Side-chain requirements of a minibinder for a DUF4097 domain-containing protein

The target, a DUF4097 domain-containing protein, is represented by this sequence: MQKFDTTAPILARLDIPAGRIQFIAADRADTTVEVRPASASSSRDVKAAEQITVAYDGDGVLRIEAAPAKNRILGNSGSVEVTVQLPAGSRVEAKAASAELRGVGRLGDVTYECAQGTVKLDETEGARLTLQAGDITVGRMGGPGELRTQKGDLRITEAVRGTVTLRTESGDISVGAARGVSASLDAGTSYGRIDNGLQNTEGAESPLTIRATTSHGDISARSV

The starting minibinder has 63 residues: GPARPVRVTVYNAKTQKYEVVPEGEVVVITNGKGKVYEVTIERVDDDEDDGIFRYRIRYRRIN

The predicted pose of the binder on its target:
């Protein structure tokens, strides 16, 4: 476990091939990073964990990345578990080929790109979250953003302001407008239902615009 | 075969039911605070050519 002094929110940049990623945001003035093999009995996972580099140069940017891969090393990279505890409001820019992403507490803007995985974030400002397969859930999204997968469901429990765009090809989309927030819904599907349960709307002047698109699935919006 | 119609509904607090809003028609609802609206749907074009029909739900207050 490595520890760095961070008196203000930081940017965490993470790039791993596979495993599980957890960010824990709290009221703190330091940042800790723990990297473990996904299975302690797997020599591949142990080697993968040993090859993760963690660097912080006091510049507000934490960098967590696998050692440079020379093209396709035969055999799969092992899976690792990375746990980062950092100041509330810290931003995250992460990518992986196949990894779960869990965010606990209040993060700032979050960017994540992954081919396969599940994303669950408690609270963000804006977000840009892209999967090819897997579900994305954000508890509270305080700013604009985009959630996209090809196969999986998309959910924002409370959206607050700006334009939030949700797109899947196969799956359902569910968005709640935060308490007291006026919202409008632009929604499209080729096959499914669009249920607008929003109870506050001011038409085009709504502070929240929800744009939701699926090819096969249902779209629902509601006021929390 | 021909595509099934996309079904758009809006919640009416007075009846406590989701009501279908057909294209080209006006549906009257009451929201959760007792305000009454005429509701229509507007087909919205965007710059994606993906065969998806997109709708904006329009509200016009009448009380």
């Amino acid at each position: 476990m490595q520890k760095f002094d961070t008196t203000a929110p930081i940017l965490a940049r993470l790039d791993i091939p596979a495993g599980r990623i957890q960010f824990i945001a709290a009221d703190r003035a330091d940042t800790t990073v723990e990297v473990r093999p996904a299975s302690a009995s797997s020599s591949r996972d142990v080697k993968a964990a040993e090859q993760i580099t963690v660097a912080y140069d006091g510049d507000g940017v934490l960098r967590i990345e696998a050692a440079p891969a020379k093209n396709r090393i035969l055999g799969n990279s092992g899976s690792v578990e990375v746990t980062v505890q950092l100041p509330a409001g810290s931003r995250v820019e992460a990518k992986a080929a196949s990894a779960e992403l869990r965010g606990v507490g209040r993060l700032g803007d979050v960017t994540y790109e992954c081919a396969q995985g599940t994303v669950k974030l408690d609270e963000t400002e804006g977000a840009r979250l892209t999967l090819q397969a897997g579900d994305i859930t954000v508890g509270r999204m305080g700013g604009p953003g985009e959630l996209r997968t090809q196969k999986g469901d998309l959910r924002i429990t409370e959206a607050v302001r700006g334009t939030v765009t949700l797109r899947t090809e196969s799956g359902d989309i569910s968005v709640g407008a935060a308490r007291g927030v006026s919202a409008s819904l632009d929604a499209g599907t080729s096959y499914g239902r669009i249920d607008n349960g929003l109870q506050n709307t001011e038409g085009a002047e709504s502070p929240l615009t929800i744009r939701a698109t699926t090819s096969h699935g249902d779209i629902s919006a509601r006021s929390v | 075969g021909p595509a099934r119609p996309v079904r758009v509904t809006v919640y009416n607090a007075k009846t406590q039911k989701y009501e279908v809003v057909p294209e080209g028609e006006v549906v009257v609802i009451t929201n959760g605070k007792g305000k009454v609206y005429e509701v229509t749907i507007e087909r919205v074009d965007d710059d994606e050519d993906d065969g998806i029909f997109r709708y904006r739900i329009r509200y016009r207050r009448i009380n």

The site comprises target strands and loops running roughly from L185 to E202, together with R167 and T213 nearby. The binder recognizes it by strand pairing: binder R7, T9 and Y11 form backbone hydrogen bonds with target I194 and N196, and binder Y55 does the same with target A187. Around this frame, binder Y18 lies against target D195, N196 and G197, while binder R56 and D50 form salt bridges with target D186 and R167, respectively.

All structures and effects described here are computed, and none rests on a binding measurement. Each variant carries one binder mutation and is compared with the template, the best design up to that point. Residues numbered above 63 belong to the target, and all others mentioned belong to the binder.

F53W enlarges an aromatic residue in the binder's fifth strand, where the phenylalanine only grazes target A187, G188 and T189. Predicted affinity is essentially unchanged, and the starting design remains the template. The variant cannot be placed on the target with confidence, so the contacts of the larger ring are unknown.

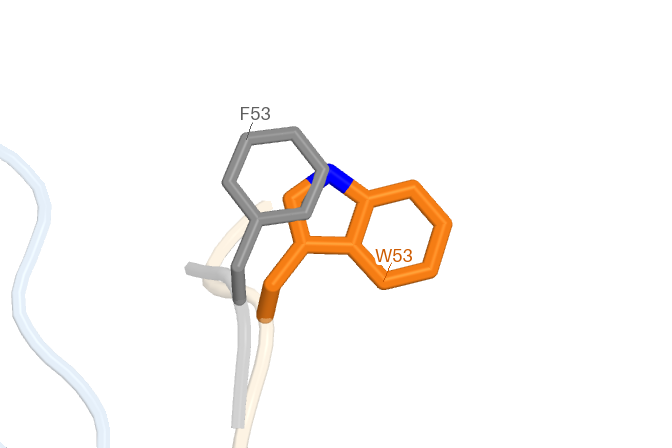
F53W is shown with the old side chain gray and the new one orange; target residues, blue in the close-ups, are too distant to be drawn here. Here and below, any dashes link polar atoms that lie close in one sampled model; the description keeps to bonds found in a majority of the models.

G32D adds an acidic side chain to a binder loop, at a glycine whose backbone hydrogen bonds to target Q199. Predicted affinity increases, and this variant becomes the template. The aspartate keeps the backbone bond and also packs against Q199. Elsewhere, binder I57 gains packing and a backbone hydrogen bond with target L185, while Y18 loses its contact with N196. The benefit probably comes from a fuller fit around Q199, perhaps helped by the extended strand pairing.

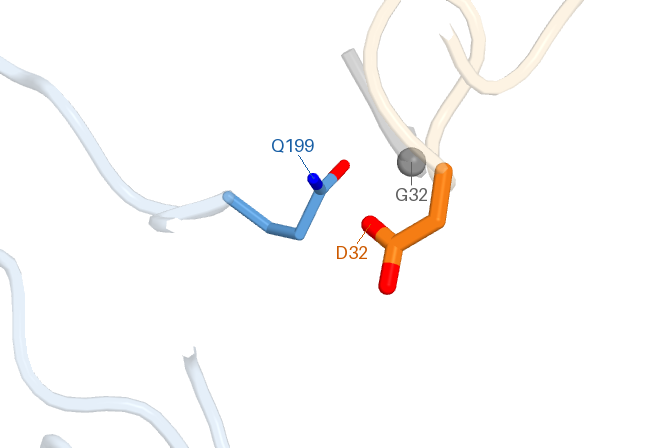
G32D is shown beside target Q199.

R56Y places an aromatic ring in the fifth strand, where the arginine rests against target D186 and forms a salt bridge with it. The result is a large predicted loss, and R56 stays. No reliable binding geometry emerges for the variant. Tyrosine offers bulk and a hydroxyl group but no positive charge, so removal of the ion pair is the likely cause.

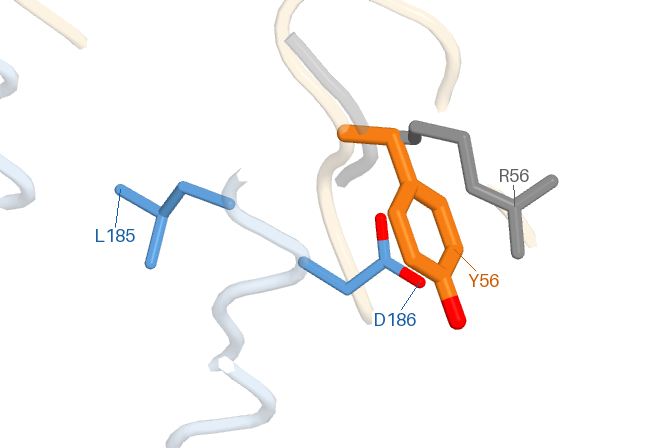
R56Y, laid onto the template's pose, is shown with target L185 and D186.

Y18I puts a branched aliphatic residue in the second strand, in place of the ring that covers target D195 and G197. The mutation is predicted to be severely damaging and is not kept. The modelled complex is too uncertain for its contacts to be read. A flat ring can lie closely over the backbone exposed at a glycine, and the shorter isoleucine presumably cannot reproduce that fit.

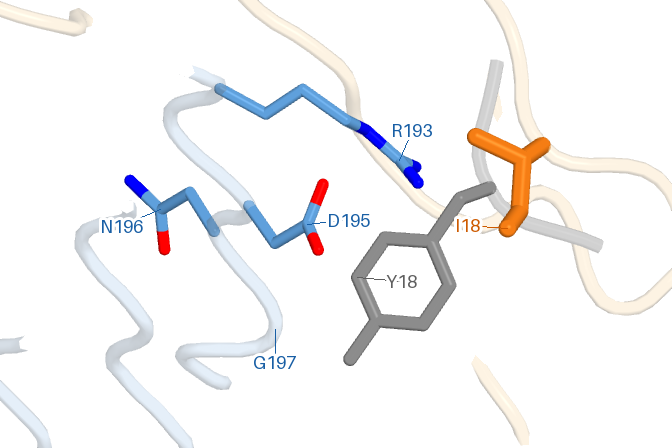
Y18I is shown with target R193, D195, N196 and G197.

E48D shortens an acidic loop residue that has no consistent target contact in the template. The variant is inferior by the score, so the glutamate is retained. Aspartate likewise finds no steady partner, and the backbone bond between binder I57 and target L185 disappears. Contacts at the mutated position do not explain the result.

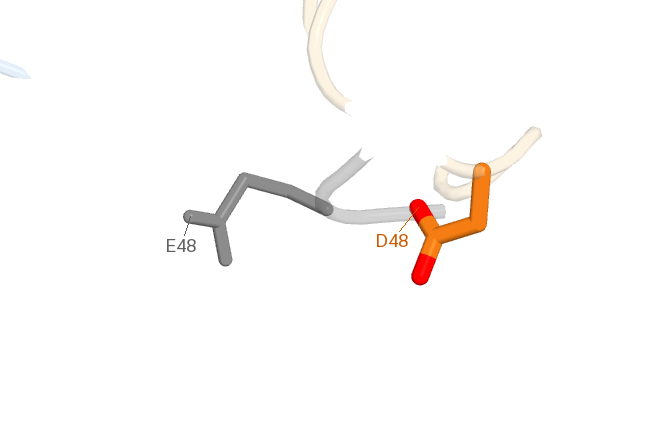
E48D is shown with the old binder laid onto the new pose and no target residue near enough to draw.

Y18K replaces the tyrosine over target D195 and G197 with a flexible, positively charged side chain. Predicted affinity decreases, and the template stands. The lysine does form a salt bridge with D195, and new interactions join binder Y37 to the backbone of target T201 and binder E48 to target R167. Charge pairing may explain why lysine costs less than isoleucine, but both results suggest that the packing of the ring is hard to replace.

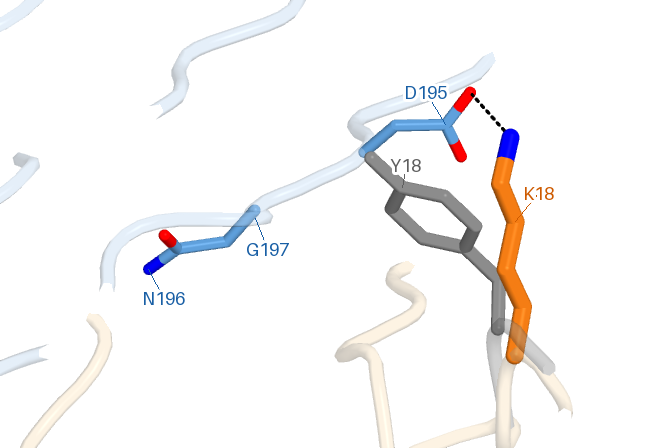
Y18K is shown with target D195, N196 and G197.

D32A trims to a methyl group the loop aspartate that packs against target Q199 and hydrogen bonds to it through the backbone. This is predicted to diminish binding, and D32 is carried forward. Alanine makes only marginal contact with Q199, although binder I57 gains packing on target N196. With glycine and alanine both inferior to aspartate, the position appears to need more side chain to engage Q199; whether the charge itself matters is untested.

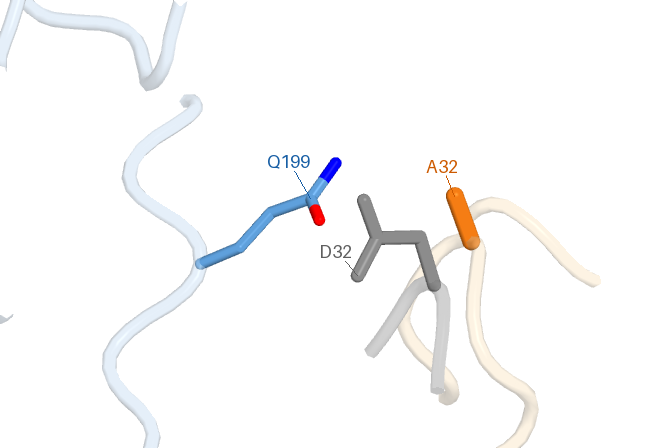
D32A is shown next to target Q199.

R56N substitutes a short, neutral amide for the arginine paired with target D186. Predicted affinity decreases sharply, and the template keeps its arginine. The variant has no well-defined placement on the target. Since a large aromatic residue and a small polar one fare similarly, the missing feature is probably a positive charge with enough reach to meet D186.

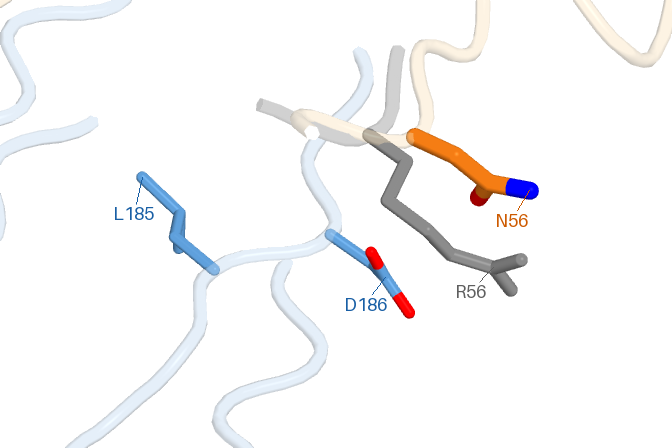
R56N is shown with target L185 and D186.

R4K exchanges one basic residue for another in the binder's N-terminal loop, where the arginine has no persistent target partner. The mutation is predicted to be tolerated, with no advantage that would change the template. Lysine is equally unengaged, though binder Y37 gains packing on target T201. A neutral outcome is reasonable for a conservative change to a side chain outside the contact surface.

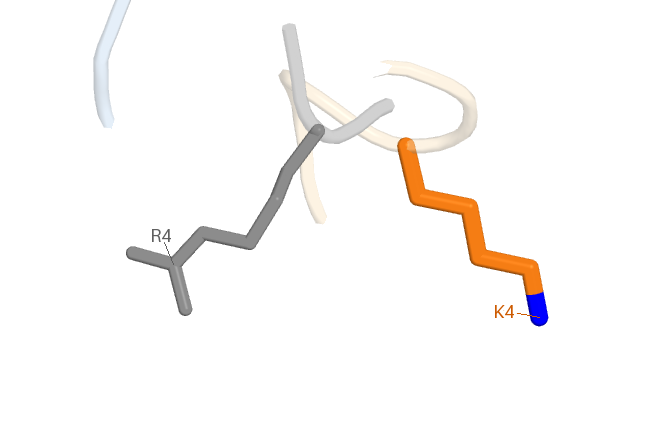
R4K is shown with the old binder laid onto the new pose and no target residue within drawing distance.

V6Q introduces a longer, polar side chain just before the first strand, where the valine sits against target T189, S190 and I194. There is no clear predicted gain or loss, and the template is unchanged. Glutamine lies against T189 and hydrogen bonds to its backbone, and binder T9 and R54 gain hydrogen bonds to target I194 and T213. However, binder G51 and F53 lose their backbone bonds to S190 and T189, and R54 leaves G188. These changes seem to cancel.

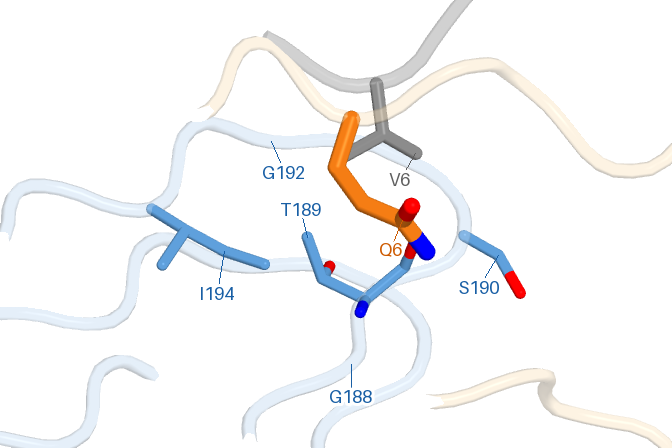
V6Q is shown among target G188, T189, S190, G192 and I194.

Y55L swaps an aromatic side chain for a smaller aliphatic one in the fifth strand, where the tyrosine's backbone pairs with target A187. The variant is far inferior by the score, and Y55 is retained. Its position on the target is uncertain. Leucine could in principle make the same backbone bond, so that contact does not explain the loss; the ring may instead support the local fold that holds the strand in place.

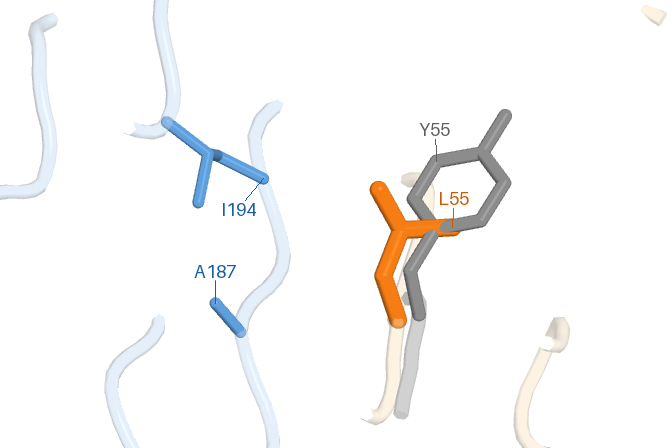
Y55L is shown with target A187 and I194.

V6P replaces the loop valine, in contact with target T189, S190 and I194, with a compact ring that restricts the backbone. The mutation is predicted to be advantageous and joins G32D in the template. Proline packs against T189 and I194. Binder Y37 gains a hydrogen bond to the T201 backbone and I57 gains packing on N196, while R7 ceases to pack on R193. Proline plausibly preserves the nonpolar contact while stiffening the entry to the paired strand, which the flexible glutamine would not do.

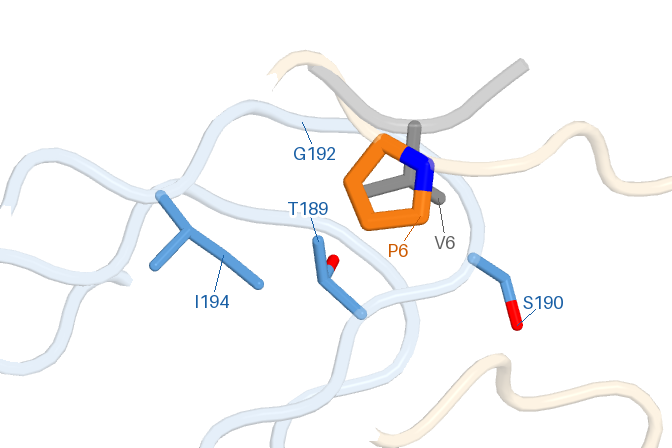
V6P is shown with target T189, S190, G192 and I194.

A3P puts a proline nearer the N-terminus, where the alanine touches target S190 and its backbone hydrogen bonds to target Y191. This is predicted to boost binding, and the mutation enters the template. The proline gives up that hydrogen bond but rests against both S190 and Y191, and neighboring R4 gains a backbone bond with S190. Binder R7 also comes close to the like charge of target R193. Broader packing and a more ordered loop probably outweigh any repulsion.

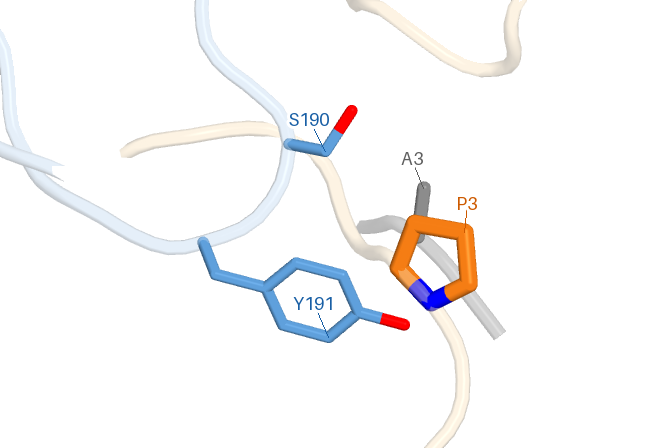
A3P is shown beside target S190 and Y191.

F53L removes the aromatic ring from a fifth-strand residue whose backbone now pairs with target T189. A predicted loss follows, and F53 stays. Leucine lacks that bond and only brushes A187, G188 and T189. Binder R54 gains contacts with A187 and T213, but G1 loses its hydrogen bond to Y191 and P3 leaves S190 and Y191. Since tryptophan is tolerated in the starting design, aromatic bulk here may help seat both the strand and the N-terminal loop.

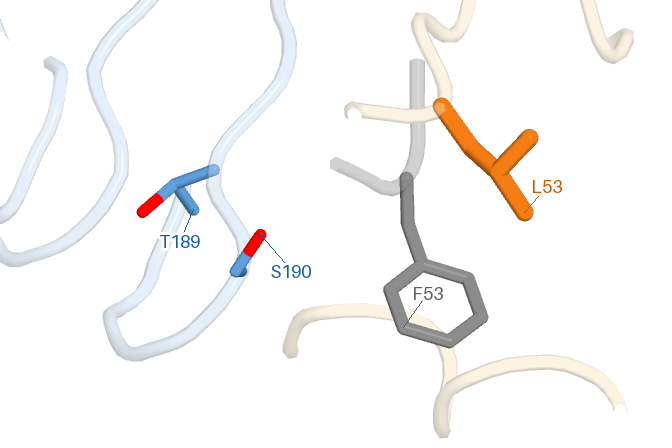
F53L is shown with target T189 and S190.

Y59L changes a tyrosine farther along the fifth strand, which hydrogen bonds to target N196 and leans on target T201. Predicted affinity is about the same, so the template keeps Y59. Leucine makes neither contact and merely skirts target G203. The tyrosine's interactions therefore seem to contribute little on balance.

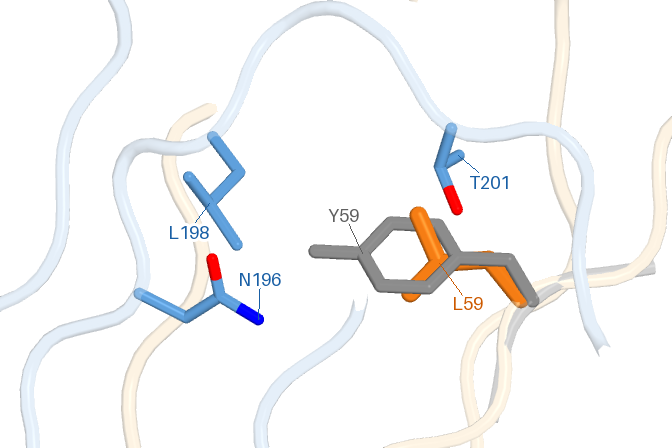
Y59L is shown with target N196, L198 and T201.

R7W sets a bulky, neutral ring in place of the loop arginine that sits near target R193 and pairs through its backbone with target I194. The mutation is predicted to be damaging and is dropped. Tryptophan keeps the backbone pairing and removes the close approach of like charges, and binder K33 gains a hydrogen bond to target N200. These contacts do not account for the loss.

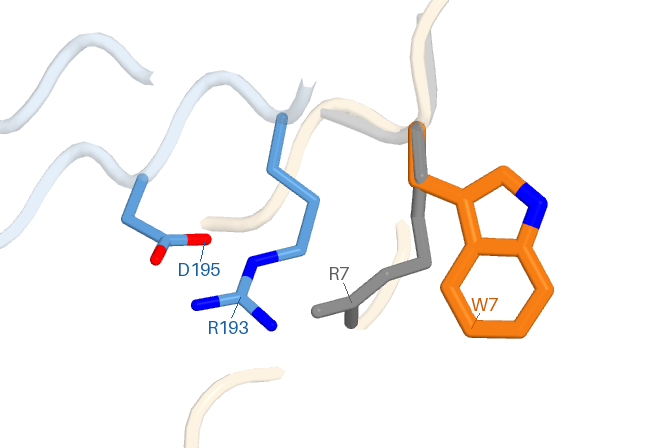
R7W is shown with target R193 and D195.

R54M replaces a fifth-strand arginine, which touches target G188 and lies near the positive charge of target R167, with a flexible nonpolar chain. The variant is level with the template by the score and is not adopted. Methionine spreads over target D186, A187, G188 and R211, while binder T9 gains a hydrogen bond to I194 and R61 a salt bridge with E202. Against this, R56 approaches the like charge of R211, and P3 and R4 lose their hold on the S190 and Y191 loop. The gains and losses apparently offset each other.

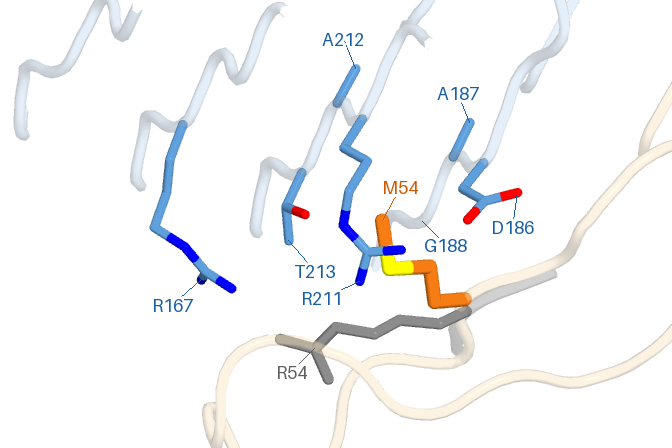
R54M is shown among target R167, D186, A187, G188, R211, A212 and T213.

The best design overall is A3P+V6P+G32D, with a large predicted gain in affinity over the start. Its sequence is: GPPRPPRVTVYNAKTQKYEVVPEGEVVVITNDKGKVYEVTIERVDDDEDDGIFRYRIRYRRIN

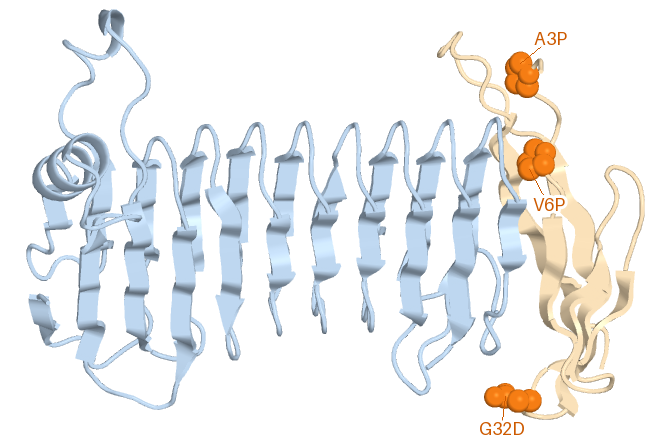
The final complex is shown with the target pale blue, the binder pale orange and the side chains of A3P+V6P+G32D as orange spheres.

The predictions favor a binder that pairs backbones with two stretches of the target: binder R7, T9 and Y11 with target I194 and N196, and binder F53, Y55 and I57 with target T189, A187 and L185. On this frame they favor a long, positive side chain at position 56 to meet D186, a flat ring at 18 over D195 and G197, and aromatic residues at 53 and 55. In the loops, prolines at 3 and 6 suit the surface formed by T189, S190, Y191 and I194, and aspartate at 32 fits against Q199.

Positions 4, 54 and 59 tolerate the mutations tried. The predictions argue against a neutral residue at 56, a nonaromatic one at 18, 53 or 55, and a very small one at 32. They also disfavor aspartate at 48 and tryptophan at 7, for reasons the contacts leave open. Neither adding a salt bridge nor removing a pair of like charges is enough, by itself, to ensure a predicted gain against this target.